Q: An arginine stands out on this target, a WXG100 family type VII secretion target from Aeromicrobium: at the edge of a largely nonpolar helical surface, it pairs with two acidic side chains of an 84-residue minibinder.

The target sequence is: MNLRVDTDVVRGGGKQVQTMADRLVSTFSSAESSLRAAADDIGQPALETALAELLTTLKRTHPQIATNLGAFASEVTMAADAIDQTDIALADSVPETP

The starting binder is: SNKADFAQFYDKALKVIRLFVKEISERSDEKKAEVEQDLKEAEEKVEKLLAEPDEDVNKMLDLFEYLVAVFVKLRKIYIKVINQ

Structure prediction before any mutation:
Amino acid sequence: MNLRVDTDVVRGGGKQVQTMADRLVSTFSSAESSLRAAADDIGQPALETALAELLTTLKRTHPQIATNLGAFASEVTMAADAIDQTDIALADSVPETP
Amino acid sequence: SNKADFAQFYDKALKVIRLFVKEISERSDEKKAEVEQDLKEAEEKVEKLLAEPDEDVNKMLDLFEYLVAVFVKLRKIYIKVINQ
Repeated sequence: MNLRVDTDVVRGGGKQVQTMADRLVSTFSSAESSLRAAADDIGQPALETALAELLTTLKRTHPQIATNLGAFASEVTMAADAIDQTDIALADSVPETP
Repeated sequence: SNKADFAQFYDKALKVIRLFVKEISERSDEKKAEVEQDLKEAEEKVEKLLAEPDEDVNKMLDLFEYLVAVFVKLRKIYIKVINQ
């Protein structure tokens, strides 16, 4: 029984979280471009004001979510690396006397 | 939390969608039923997702992309209606 078996699963989970963070960034960029183009073409002041507020909300909240997901993915990867280092240290130590 | 941050975006997106639906409905009896249904569906999807206990980011992104698609559709209809 080897404690190392779970670190590949843990790293896989971290990679999946990073993929979601990358998707969020890509989706935000696409949406921002669409909203900016729409605001220029509308010519209705109430709609333009509501779109500006939507853009401000997108710009403020989206990076917070992306950073949190990226930080979590990094923490998961670091935990897997720490587990691997502990397994190496345990393998190097030879319990002689309990 | 992620859910609270997405909820802020959904709230502002629905406000824009409501304004589009209002403007379209006032100018086009032909399009009124369609765009009012689009708004009803958008509001139901937001309410349903926010009522769920989990925080599935992929579902939140799916809803985000859906609302952008509704916005794009309503803008196209609005531009057609004001040019008639």

How do they fit together?

A: Binder helices 1 and 3 lie against the target's helices, with binder D62 and E65 meeting that arginine, R23. All structures and outcomes here are computed predictions, and none comes from an experiment. Each candidate mutates the highest-ranked binder to that point, called the reference, and is compared with it.

Q: What happens with D5L and F64V together?

A: Binder D5 touches target I65, while F64 lies against target T27, A31 and L58. The pair gives a large predicted gain and becomes the reference. L5 reaches target T61, Q64 and I65, V64 meets T27 and F28, and binder Q8 adds a hydrogen bond to target R60. Leucine probably suits the surface around I65 better than a charge does, though this candidate cannot separate the mutations.

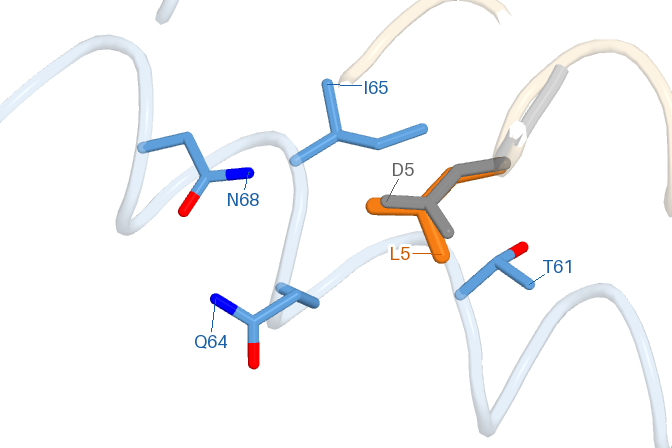
D5L is shown with the old side chain gray, the new one orange, and target T61, Q64, I65 and N68 blue. In every panel, a dashed line is a polar contact in that particular model; the discussion ignores those that don't recur across predictions.

Q: And F9L?

A: F9, on helix 1, contacts target F28, L54 and L58. The candidate ranks higher, so L9 is kept. It holds F28 and L58 and trades L54 for T57. A smaller hydrophobic side chain may fit more easily between the helices.

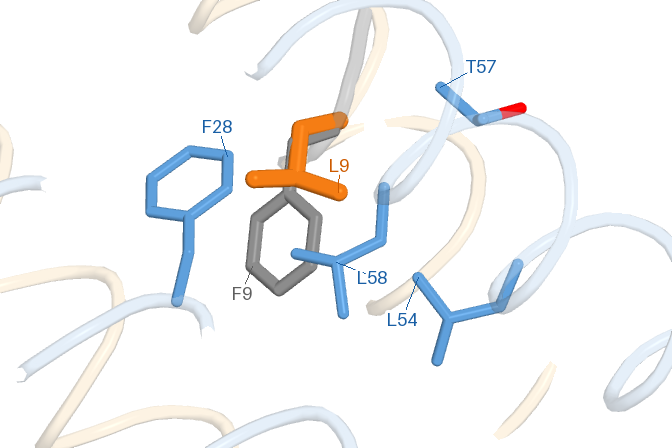
F9L appears with target F28, L54, T57 and L58.

Q: What about L5F with D62K?

A: L5 touches target T61, Q64 and I65, and D62 forms a salt bridge with target R23. These mutations are predicted to destabilize the complex and are dropped. F5 keeps the same partners, but K62 hardly reaches R23, and binder N58 loses its backbone hydrogen bond to it. Placing a positive charge beside arginine is a likely cause, although the bulkier F5 may contribute.

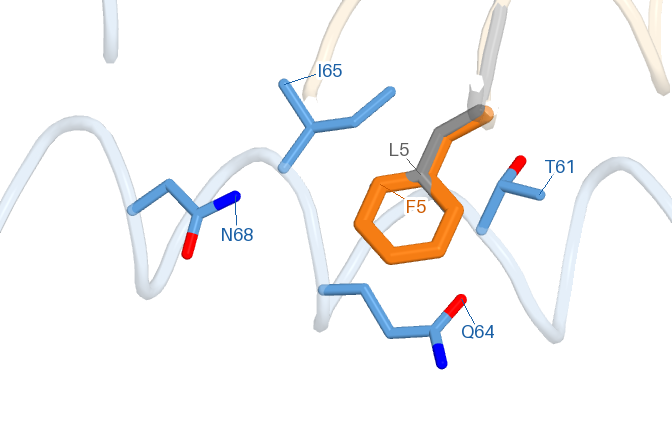
L5F appears with target T61, Q64, I65 and N68.

Q: What does restoring phenylalanine through V64F do?

A: V64 now touches only target T27. The ranking is essentially unchanged, and valine stays. The ring reaches target F28, A31 and L58, while binder Y78 loses packing against target I42 and L47. This tolerance suggests that D5L supplies most of the earlier gain.

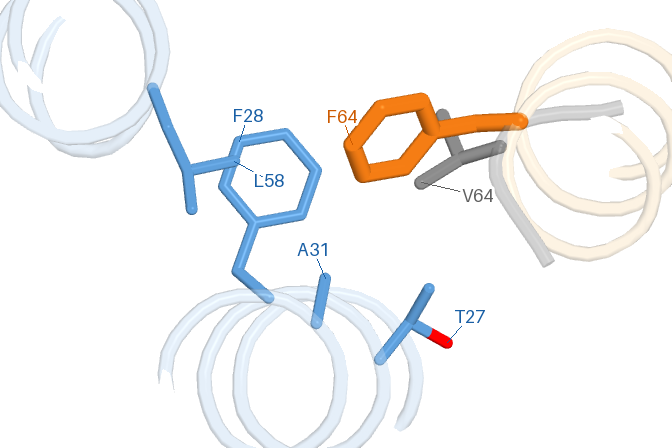
V64F appears with target T27, F28, A31 and L58.

Q: How does Y78N fare?

A: Y78, late in helix 3, rests against target I42 and L47 and hydrogen-bonds to the I42 backbone. The candidate ranks level with the reference and is set aside. N78 bonds to Q44 in the target's loop, perhaps offsetting the lost contacts.

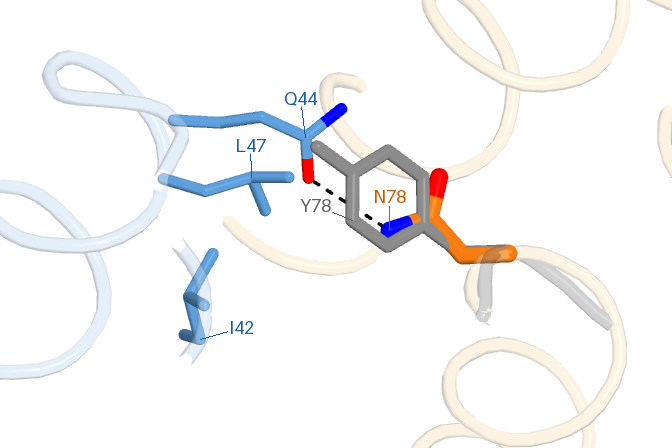
Y78N appears with target I42, Q44 and L47.

Q: And F71I?

A: F71, on helix 3, contacts target L35, A38 and L51. This mutation is predicted to stabilize the complex and joins the reference. I71 itself retains only L35, but binder V16 gains target L51, binder V68 gains L35, and binder R75 bonds to the backbone of target D40. Binder Y78 loses its hydrogen bond. Removing the ring may let the neighbouring side chains settle closer.

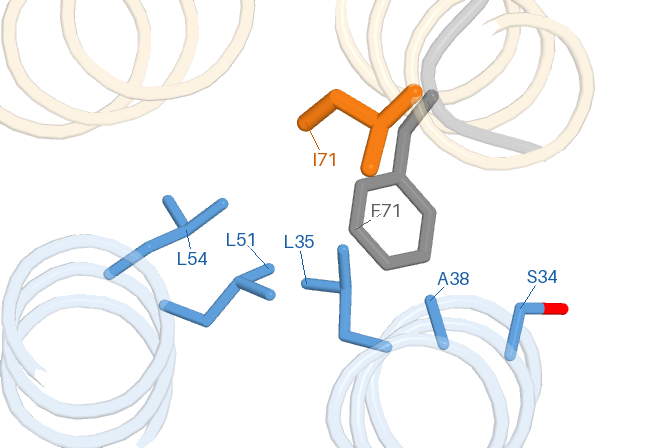
F71I appears with target S34, L35, A38, L51 and L54.

Q: What comes of E65Q?

A: E65 makes a salt bridge with target R23 and a hydrogen bond to T27. The prediction hardly moves, so E65 remains. Glutamine hydrogen-bonds to R23 and still touches T27, which apparently suffices while binder D62 supplies a charge.

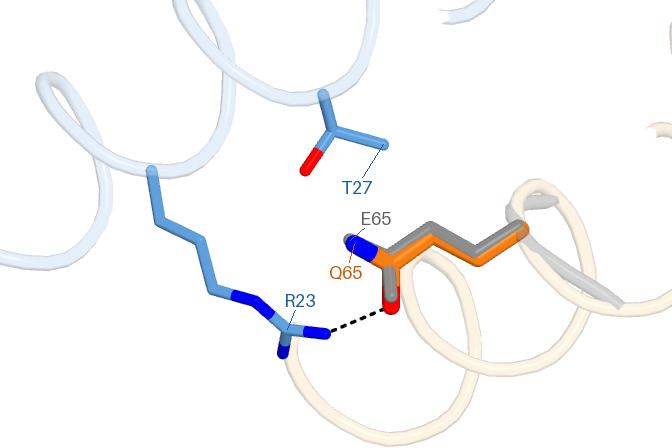
E65Q appears with target R23 and T27.

Q: What about E23L with Y78Q?

A: Binder E23 hydrogen-bonds to target Q44, and Y78 touches target I42 and L47. There is no clear predicted change, and neither is kept. L23 still lies against Q44, Q78 only grazes the loop, and binder R75 gains contacts with target D41 and I42. The loop seems to accept several arrangements.

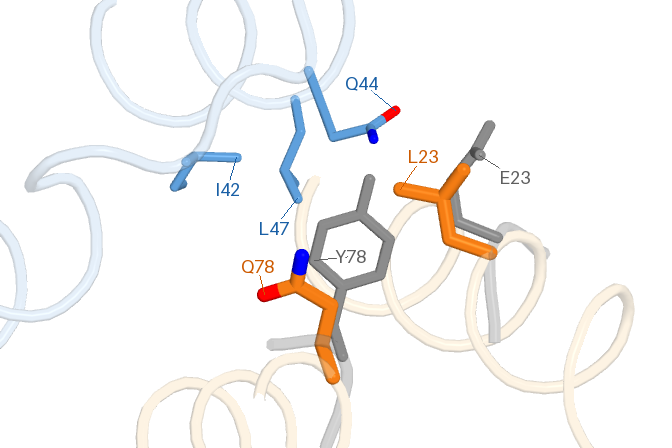
E23L and Y78Q appear with target I42, Q44 and L47.

Q: And K12Y with I79L?

A: K12 forms a salt bridge with target E53 and touches L54 and T57, while I79 scarcely reaches target D41. The candidate ranks about the same, leaving the reference in place. Y12 lies against the lysine's partners, so packing may replace the charge pair. L79 remains peripheral.

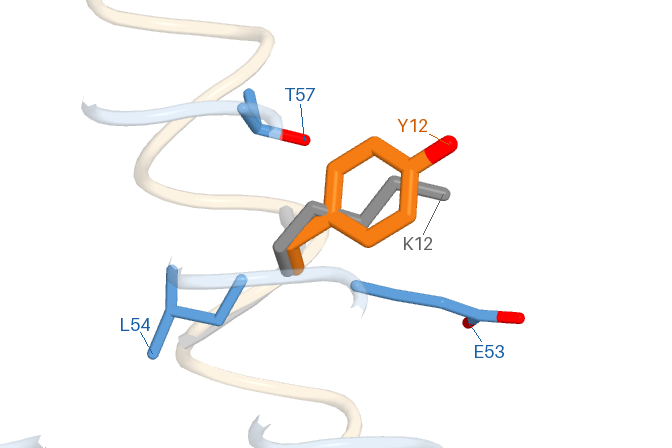
K12Y appears with target E53, L54 and T57.

Q: How does E23D compare?

A: Binder E23 both rests against target Q44 and hydrogen-bonds to it. The predicted effect is neutral, and glutamate stays. The shorter aspartate preserves the hydrogen bond, which may be enough here.

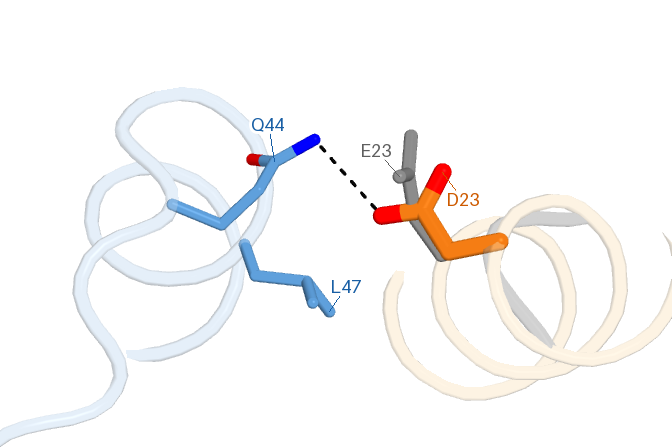
E23D appears with target Q44 and L47.

Q: What happens with N58E and D62S?

A: N58 touches target M20 and hydrogen-bonds to R23, the salt-bridge partner of binder D62. The ranking holds steady, and neither mutation carries forward. E58 retains only M20, while S62 hydrogen-bonds to R23. That salt bridge therefore looks dispensable, at least with other acidic groups nearby.

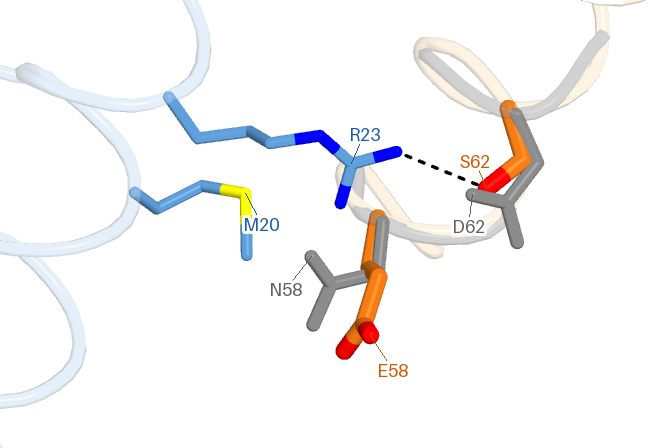
N58E and D62S appear with target M20 and R23.

Q: And N2M?

A: N2, at the start of helix 1, hydrogen-bonds to target N68. Neither gain nor loss is predicted, so N2 stays. Methionine touches target I65, N68 and L69, plausibly exchanging a polar bond for comparable packing.

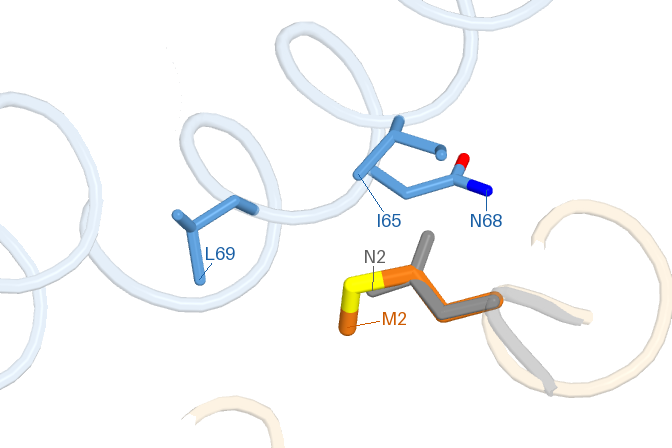
N2M appears with target I65, N68 and L69.

Q: What does V16W do?

A: V16, on helix 1, sits against target A50, L51 and L54. The result is a predicted loss, and valine is retained. Tryptophan keeps those partners, adds target L35, A39 and L47, and bonds to the L47 backbone. These extra contacts do not explain the loss, but the large ring may crowd a closely packed region.

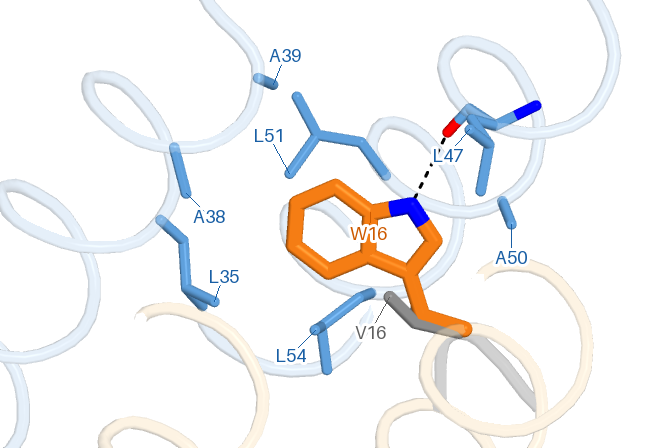
V16W appears with target L35, A38, A39, L47, A50, L51 and L54.

Q: How about L19Q?

A: L19, a turn further along, touches target A46 and L47. The candidate ranks alongside the reference and is not adopted. Glutamine keeps both contacts, and binder F20 and E23 gain target I42 and L47, respectively. The position may be exposed enough to accept a polar tip.

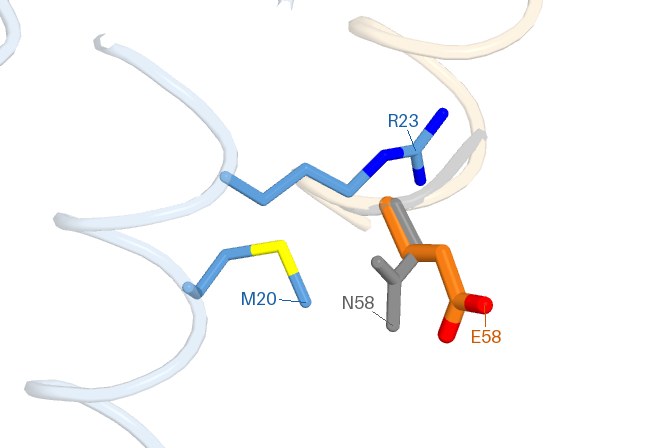
L19Q appears with target A46, L47 and A50.

Q: And N58E with I82T?

A: N58 contacts target M20 and R23, while I82, near the binder's end, just brushes target I42. The prediction is much the same, and the reference stands. E58 keeps M20 and the backbone hydrogen bond to R23, and T82 has no lasting contact. Neither original side chain seems essential.

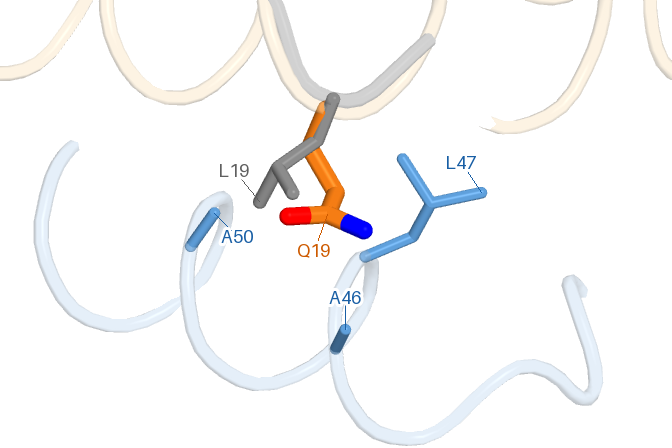
N58E appears with target M20 and R23.

Q: What comes of V68I?

A: V68, midway along helix 3, meets target A31 and L35. The rank barely shifts, so valine remains. Isoleucine touches the same pair, suggesting that its extra carbon fits but adds little.

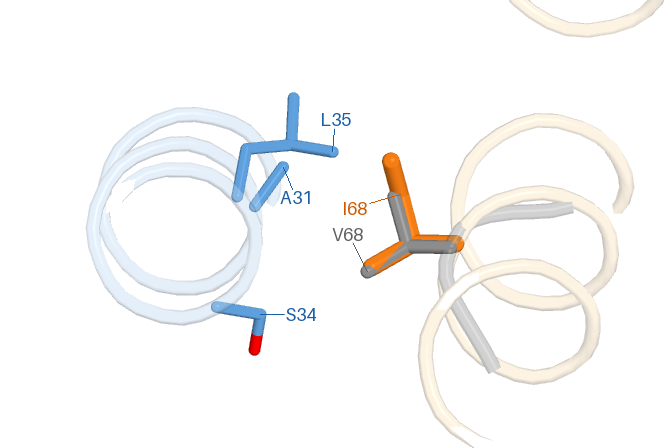
V68I appears with target A31, S34 and L35.

Q: And N58I?

A: N58 lies against target M20 and hydrogen-bonds to R23. This candidate also ranks about level and is not kept. Isoleucine contacts both residues without hydrogen bonds, so nonpolar packing may compensate.

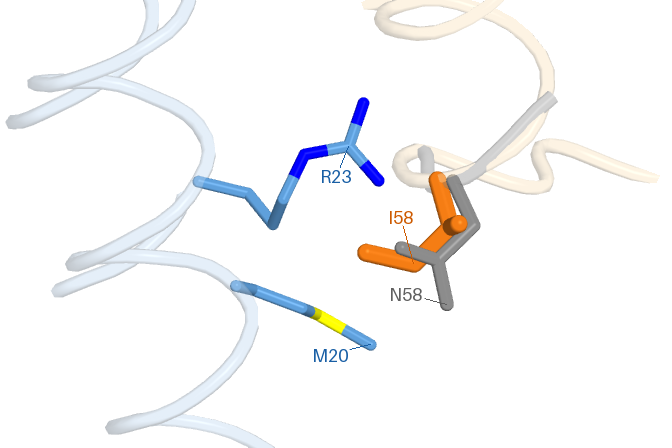
N58I appears with target M20 and R23.

Q: Which design comes out best overall?

A: The reference carrying D5L, F9L, F64V and F71I ranks far higher than the start, and its interface is predicted with confidence.

Its sequence is: SNKALFAQLYDKALKVIRLFVKEISERSDEKKAEVEQDLKEAEEKVEKLLAEPDEDVNKMLDLVEYLVAVIVKLRKIYIKVINQ

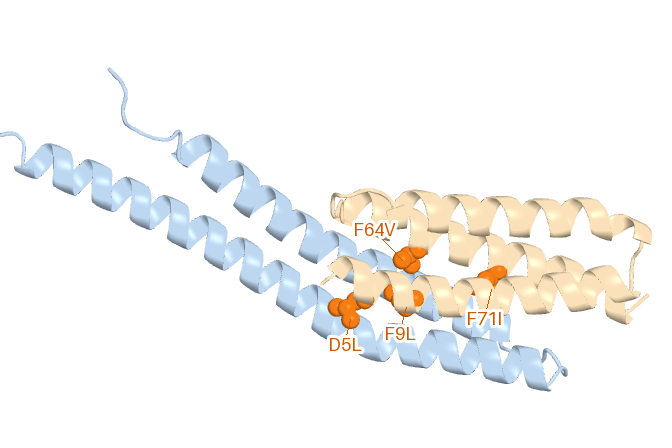
The whole final complex has the target in pale blue, the binder in pale orange, and side chains that differ from the start as orange spheres.

Q: What does this target want from a binder?

A: The predictions favor moderately sized hydrophobic side chains along both contacting helices. On helix 1, that means leucine at 5 against target I65, leucine at 9 against F28 and L58, and valine at 16 against A50, L51 and L54. On helix 3, it means isoleucine at 71 and valine or isoleucine at 68 against target L35, while 64 accepts valine or phenylalanine. Binder F6, F20 and L61 also line the interface, though no candidate varies them.

Around target R23, the predictions accept acidic or neutral hydrogen-bonding side chains at binder 62 and 65. Binder positions 2, 12, 19, 23, 58 and 78 tolerate the substitutions tried without a predicted gain. The choices to avoid are tryptophan at 16, phenylalanine at 9 or 71, and the combination of phenylalanine at 5 with lysine at 62.